Mutations in a nanobody modelled against a bacterial DUF7716 domain-containing protein

Target (possibly one domain of the protein): MKLRDVLLKSEELDENDVVFAMKPWSLETEAKVVSFAPGDFVPRFLQDDLFEYFLEAPLIADIRSQITDEGGDPEEVLRILLYYAENDAFLQR

Starting nanobody (VHH), numbered sequentially like the target: EVQLVESGGGLVQAGESLRLSCAASGSIARAFLVGWYRQPPGKQREGVAAIIRNGNTNYAESVKGRFAISKANAKNTVYLQMNSLRPEDTAVYYCKVIRGSNNYWGQGTQVTVSS

A model of the two together, with the target as the first chain:
């Protein structure tokens, strides 16, 4: 599954879902969605497989809502999400 | 840059308890994940327990009910309480922190459980 597709469909994510992606990160890299519901643990995924933590669903939703409210289009939202995950900071607009 | 230093490992007998500590040199309050991994002799490193940003705790099936993870944000410290230890819990235990795009690991502390 491509990171672009996961992010474009991010409204379908559950609040406990976390996105992981293969580095180097781009919108065309492979991504996985993993649920972190209470009490469940996914040991193999967290053992430094090729997929590294990208962003969790609530954070993606918050960033998407903020950028959309500021008039950003869907492609701009994707770019800002990618930058935020990489830098732990917002891309200046 | 965050440095992680584990402590509290040692040699114990089966059925005993140990408490591991992981001191971080920087804030862990906003970390996506703070957790513990272990590497048994001759095996790949495996996840043991984690606390993620929303407060959910997660455990490997083999340690559920015996191990408890906690953190003290004010002290930048993560703990692992290990009860009812078994010989198969023998491993080097590593602290892990994911903060932003950065993955930080400790140097590890040895836990050996004899029968």
């Amino acid at each position: 599954m491509k990171l672009r597709d996961v992010l474009l469909k991010s409204e379908e994510l559950d609040e406990n879902d976390v996105v992981f992606a293969m580095k180097p990160w781009s919108l065309e890299t492979e991504a996985k969605v993993v649920s972190f519901a209470p009490g469940d643990f996914v040991p193999r995924f967290l053992q430094d497989d090729l997929f590294e933590y990208f962003l969790e669903a609530p954070l993606i939703a918050d960033i998407r809502s903020q950028i959309t409210d500021e008039g950003g289009d869907p492609e701009e939202v994707l770019r800002i999400l990618l930058y935020y995950a990489e830098n732990d900071a917002f891309l200046q607009r | 840059e965050v440095q992680l230093v584990e402590s509290g490992g040692g040699l114990v007998q089966a059925g005993e308890s140990l408490r591991l500590s992981c001191a971080a040199s920087g804030s862990i309050a906003r970390a996506f994940l703070v957790g513990w991994y272990r590497q048994p002799p001759g095996k790949q490193r495996e996840g043991v327990a984690a606390i993620i940003r929303n407060g959910n705790t997660n455990y490997a099936e083999s340690v559920k009910g015996r191990f408890a993870i906690s953190k003290a944000n004010a002290k930048n410290t993560v703990y692992l309480q290990m009860n009812s230890l078994r010989p198969e819990d023998t491993a080097v235990y590593y602290c892990k922190v994911i903060r932003g795009s950065n993955n930080y690991w400790g140097q590890g502390t040895q836990v050996t459980v004899s029968s």

All structures and binding outcomes below were computed, and none was measured.

Design 1. The first mutation examined was S101Y, and the prediction was a large reduction in binding. In CDR3 of the starting nanobody, S101 lay against target W25 and E86 and hydrogen-bonded to the E86 backbone. With tyrosine, the complex could not be modelled reliably. The ring may have been too bulky for a site where a short hydroxyl side chain reached the main chain. The starting nanobody remained the parent.

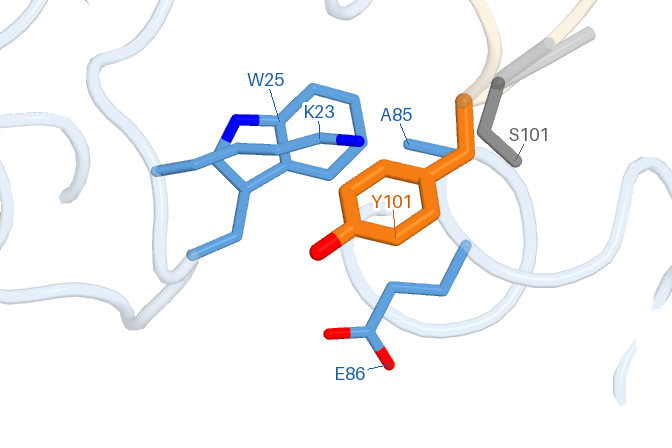
S101Y near target K23, W25, A85 and E86, with the old side chain gray, the new one orange and target residues blue. Each close-up shows one of several predicted models, with close polar atoms joined by dashes; the text counts only contacts that most of the models share.

Design 2. I52L appeared to have essentially no effect on predicted binding. Both isomers rested against target F36 from CDR2, suggesting that hydrophobic contact mattered more here than branching. Binder A50 lost its contact with target F41, and binder N56 its hydrogen bonds to target N16 and F36, without evident cost. The mutation was not kept.

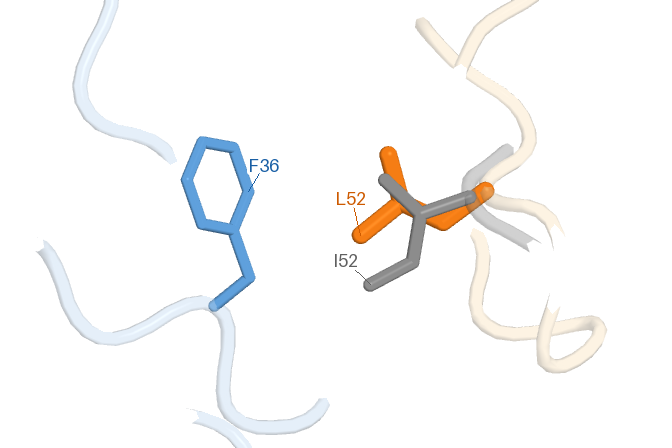
I52L beside target F36.

Design 3. With N103Y, modelled binding held steady. N103, in CDR3, only grazed target E52, whereas tyrosine lay against it and hydrogen-bonded to the backbone of target Y53. Losses elsewhere may have offset this gain: binder T57 gave up its backbone hydrogen bond with target G39, and binder S101 no longer packed against target E86. The parent was unchanged.

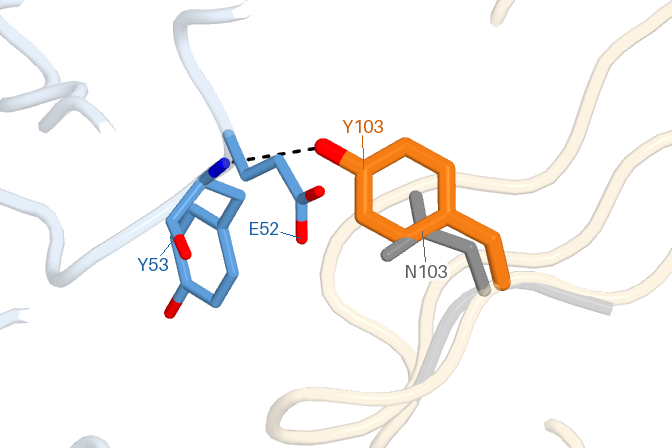
N103Y beside target E52 and Y53.

Design 4. For N58G, the prediction was enhanced binding. This CDR2 asparagine had hydrogen-bonded to the backbones of target A37 and D40 and pressed against D40 and F41. Glycine only brushed target F41 and P43, so its own contacts did not explain the gain. Removing the side chain may have relieved crowding against the target loop or freed the CDR2 backbone. This design became the parent.

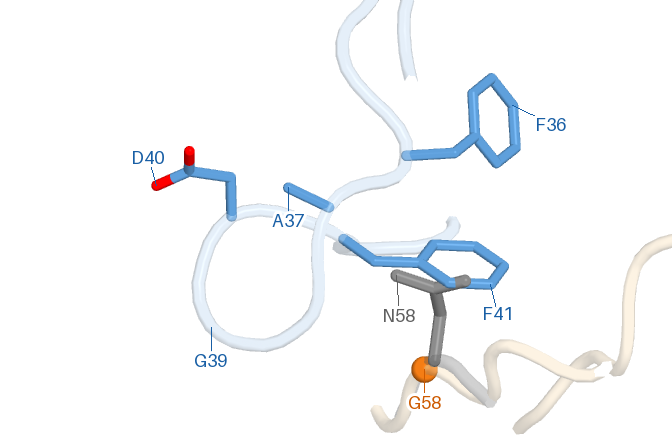
N58G beside target F36, A37, G39, D40 and F41.

Design 5. S101G appeared to impair binding in the model. In the new parent, S101 retained its contacts with target W25 and E86, and its backbone also hydrogen-bonded to target K23. Glycine lost these interactions and only skimmed target K23 and A85. Together with S101Y, this suggested that the position needed a side chain, but a small one, ideally able to hydrogen-bond. Serine was retained.

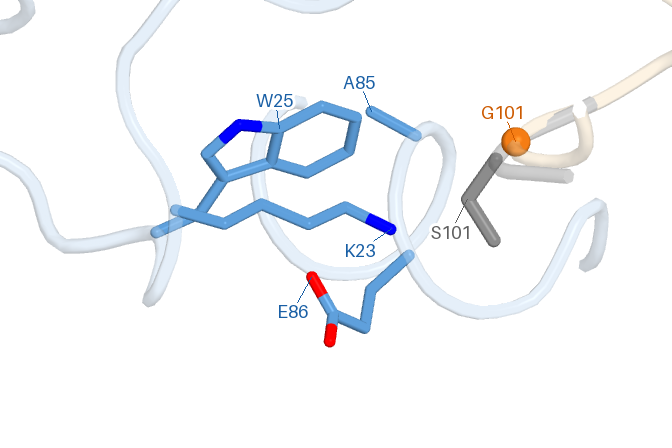
S101G near target K23, W25, A85 and E86.

Design 6. With Y59I, predicted binding stayed about level. Y59, in CDR2, had only marginal contact with target F41 and P43, and isoleucine had similarly faint contact with F41. The aromatic ring therefore seemed to contribute little. The parent stayed the same.

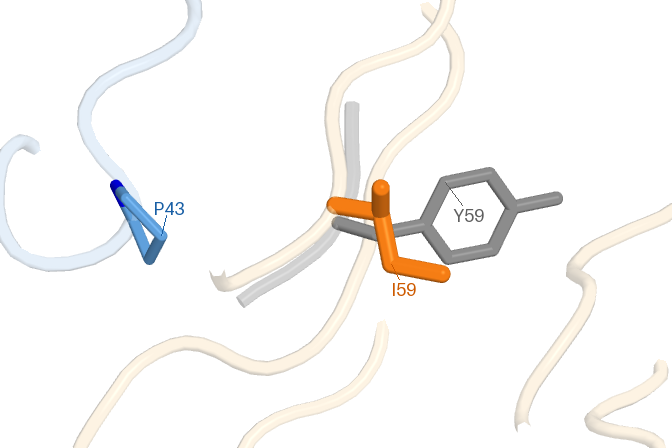
Y59I near target P43.

Design 7. Y59F was examined next and was predicted to leave binding much as it was. Without the hydroxyl, the residue made no persistent target contact. Hydrogen bonds appeared from the backbone of binder E46 to target Q47 and from binder K96 to the backbone of target L46, but brought no net benefit. Position 59 again looked peripheral, and the mutation was dropped.

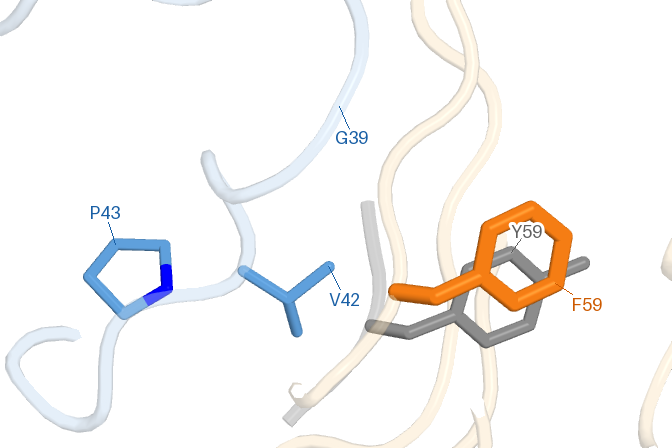
Y59F near target G39, V42 and P43.

Design 8. G100V appeared to make little difference to computed binding. In CDR3, glycine had scarcely reached target Y53, whereas valine nestled against target L55, Y84, A85 and D88. Binder Y37 and R45 also gained contacts with target Q47, and binder N54 a hydrogen bond to target N16. However, neighbouring S101 lost its hydrogen bonds to target K23 and E86 and its contact with W25, which may have cancelled the gains. The parent was retained.

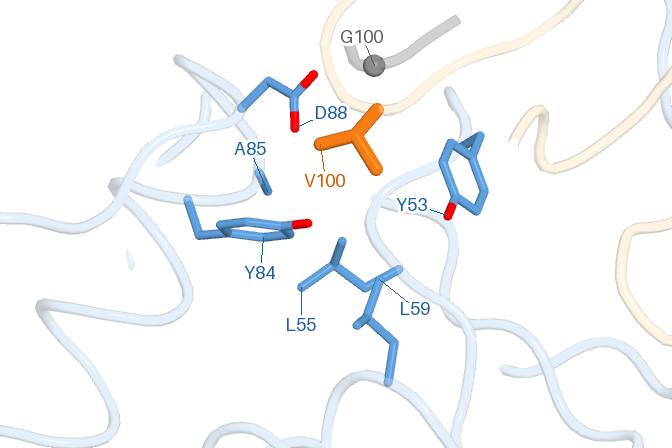
G100V among target Y53, L55, L59, Y84, A85 and D88.

Design 9. With R53K+G58M+S101H, predicted binding weakened sharply. In CDR2, lysine preserved the salt bridge from R53 to target E56, and methionine lay against target F36, D40 and F41. Histidine in CDR3 exchanged the contacts with target E86 for packing and backbone-directed hydrogen bonds at Y53, F54 and A85. The binder shifted on the target, losing hydrogen bonds to target N16 and E52. Larger residues at 58 and 101 may have displaced it, consistent with designs 1 and 4, but no mutation was isolated. None was kept.

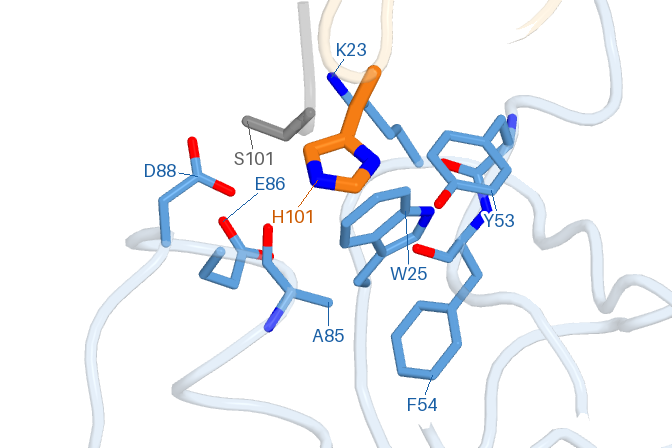
S101H near target K23, W25, Y53, F54, A85, E86 and D88.

Design 10. For F32G+L33F+G100A, the prediction was much poorer binding. In the parent, F32 of CDR1 sat against target V18, F36 and Y53, while L33 and G100 only grazed target L46 and Y53, respectively. The mutant had no dependable modelled position on the target. Removing the F32 ring from its hydrophobic patch was a plausible cause, although the other mutations could have contributed. All were discarded.

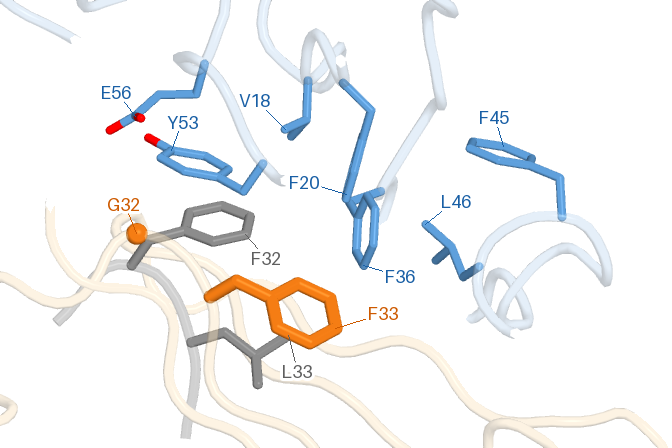
F32G and L33F near target V18, F20, F36, F45, L46, Y53 and E56.

Design 11. R30K appeared to be neutral for predicted binding. R30, in CDR1, had formed a salt bridge with target D88 in the starting nanobody, but in the parent it made only glancing contact with Y84 and D88. Lysine preserved the charge and made no lasting contact, so there was probably little to lose. Arginine was retained.

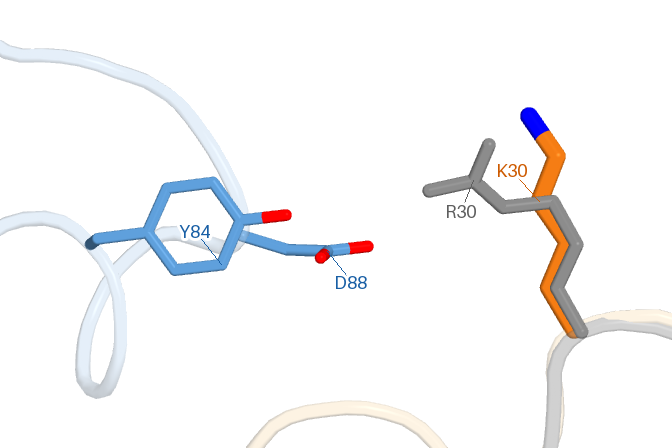
R30K near target Y84 and D88.

Design 12. With L33Q+T57P+G100Y, modelled binding fell steeply. The original residues, one in each CDR, had only lightly touched target L46, F41 and Y53, respectively, yet the mutant gave no credible complex. Glutamine added polarity beside a leucine, proline removed a backbone NH and constrained CDR2, and tyrosine might have overfilled a space that accepted valine. These possibilities could not be separated, and the parent stood.

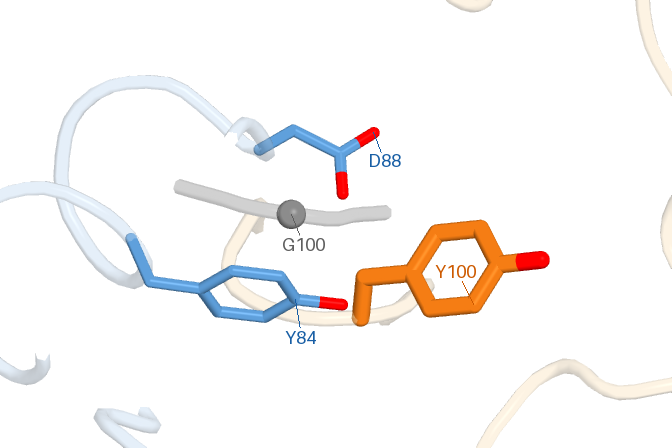
G100Y near target Y84 and D88.

Design 13. The combination F32Y+I52L+I98R was predicted to reduce binding greatly. In the parent, F32 contacted target V18, F36 and Y53, I52 contacted F36 and F41, and I98 in CDR3 contacted Y53. The mutant could not be placed with confidence. Because I52L had been tolerated in the starting nanobody, the likelier causes were the hydroxyl at 32 or the charge at 98, each introduced into a hydrophobic contact. The mutations were not carried forward.

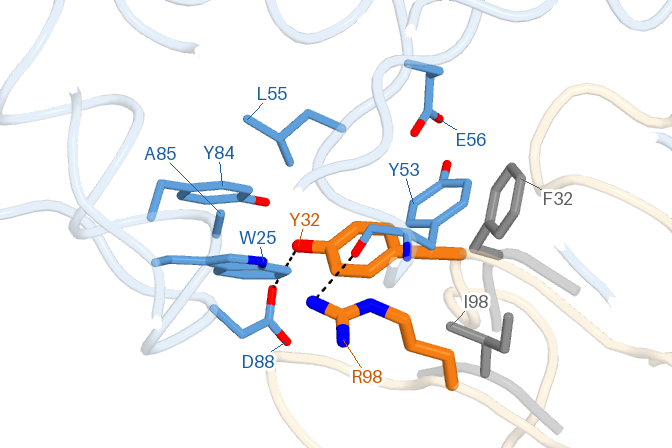
F32Y and I98R near target W25, Y53, L55, E56, Y84, A85 and D88.

Design 14. F32E appeared to impair predicted binding severely. Replacing the ring that lay on target V18, F36 and Y53 was enough to leave no reliable model of the complex. A carboxylate would be costly to bury there and might be repelled by nearby target E56. This result and designs 10 and 13 were all consistent with a need for a nonpolar ring at 32. Phenylalanine was retained.

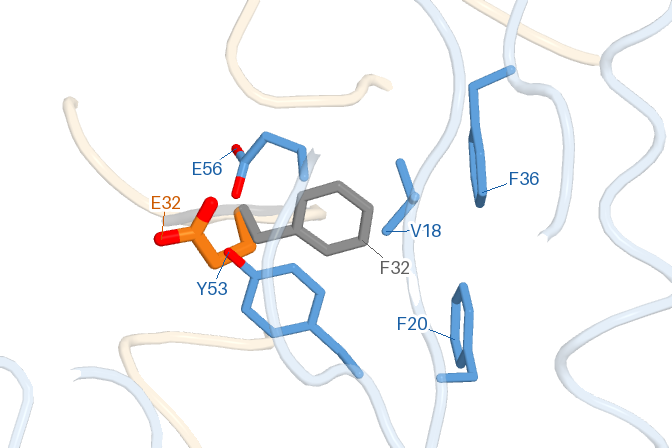
F32E laid onto the parent's pose, near target V18, F20, F36, Y53 and E56.

Design 15. With I98F, computed binding weakened markedly. Phenylalanine maintained the contact that isoleucine made with target Y53 and also reached target F45, so the contacts did not account for the decline. A compact, branched side chain may simply have fitted better than a rigid ring or the long arginine of design 13. The parent was unchanged.

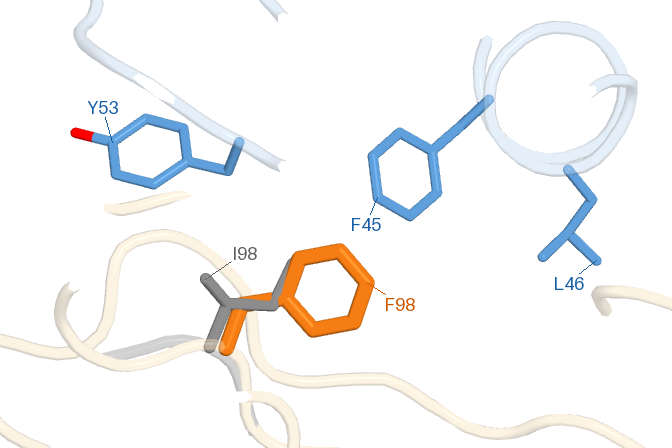
I98F beside target F45, L46 and Y53.

Design 16. For N56A+Y59I+G100V, the prediction was enhanced binding. In CDR2, N56 had hydrogen-bonded to target N16 and the F36 backbone and rested on P38, whereas alanine lay against target F41. I59 remained peripheral, and V100 again met target L55, Y84, A85 and D88. Binder N54 gained a hydrogen bond to target N16, and binder F32 exchanged contact with target F36 for F20. Binder S101 lost target K23 and W25 but formed a backbone hydrogen bond with A85. Y59I and G100V had each been neutral in this parent, which pointed to N56A or to a joint effect, although N56A was never tried alone. All were carried forward.

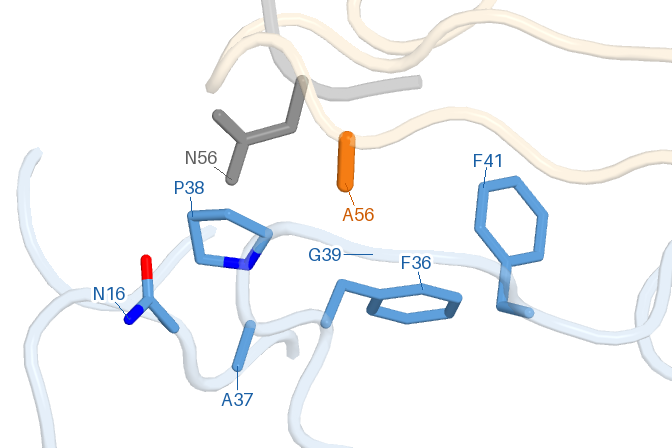
N56A near target N16, F36, A37, P38, G39 and F41.

The best design overall was design 16, carrying N56A+N58G+Y59I+G100V. Its predicted binding was far better than that of the starting nanobody, although confidence in the modelled interface was only moderate.

Final sequence: EVQLVESGGGLVQAGESLRLSCAASGSIARAFLVGWYRQPPGKQREGVAAIIRNGATGIAESVKGRFAISKANAKNTVYLQMNSLRPEDTAVYYCKVIRVSNNYWGQGTQVTVSS

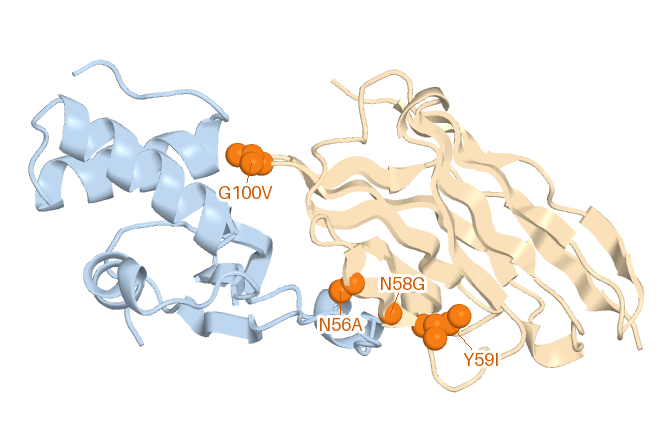
The whole final complex, with the target pale blue, the binder pale orange and side chains that differ from the start shown as orange spheres.

For this target, the predictions favored a hydrophobic centre: phenylalanine at binder position 32 against target V18, F20 and Y53, isoleucine at 98 against Y53, and an aliphatic residue at 52 against F36 and F41. They favored small residues at 56 and 58, beside the target loop from F36 to F41, and serine at 101, near target A85 and E86. Valine at 100 added packing but no predicted gain by itself.

Around this centre, the best model paired binder R53 and K64 with acidic target E56 and D40, and binder N54 and T57 hydrogen-bonded to the same target loop. Binder L33 and framework Y37 and R45 met the target helix at L46 and Q47. Binder positions 30, 59 and 103 tolerated the mutations tried. The predictions argued against charge at 32, a ring at 98, and either tyrosine or glycine at 101. Extra contacts were not enough to improve predicted binding, and bulk that displaces the binder is probably best avoided.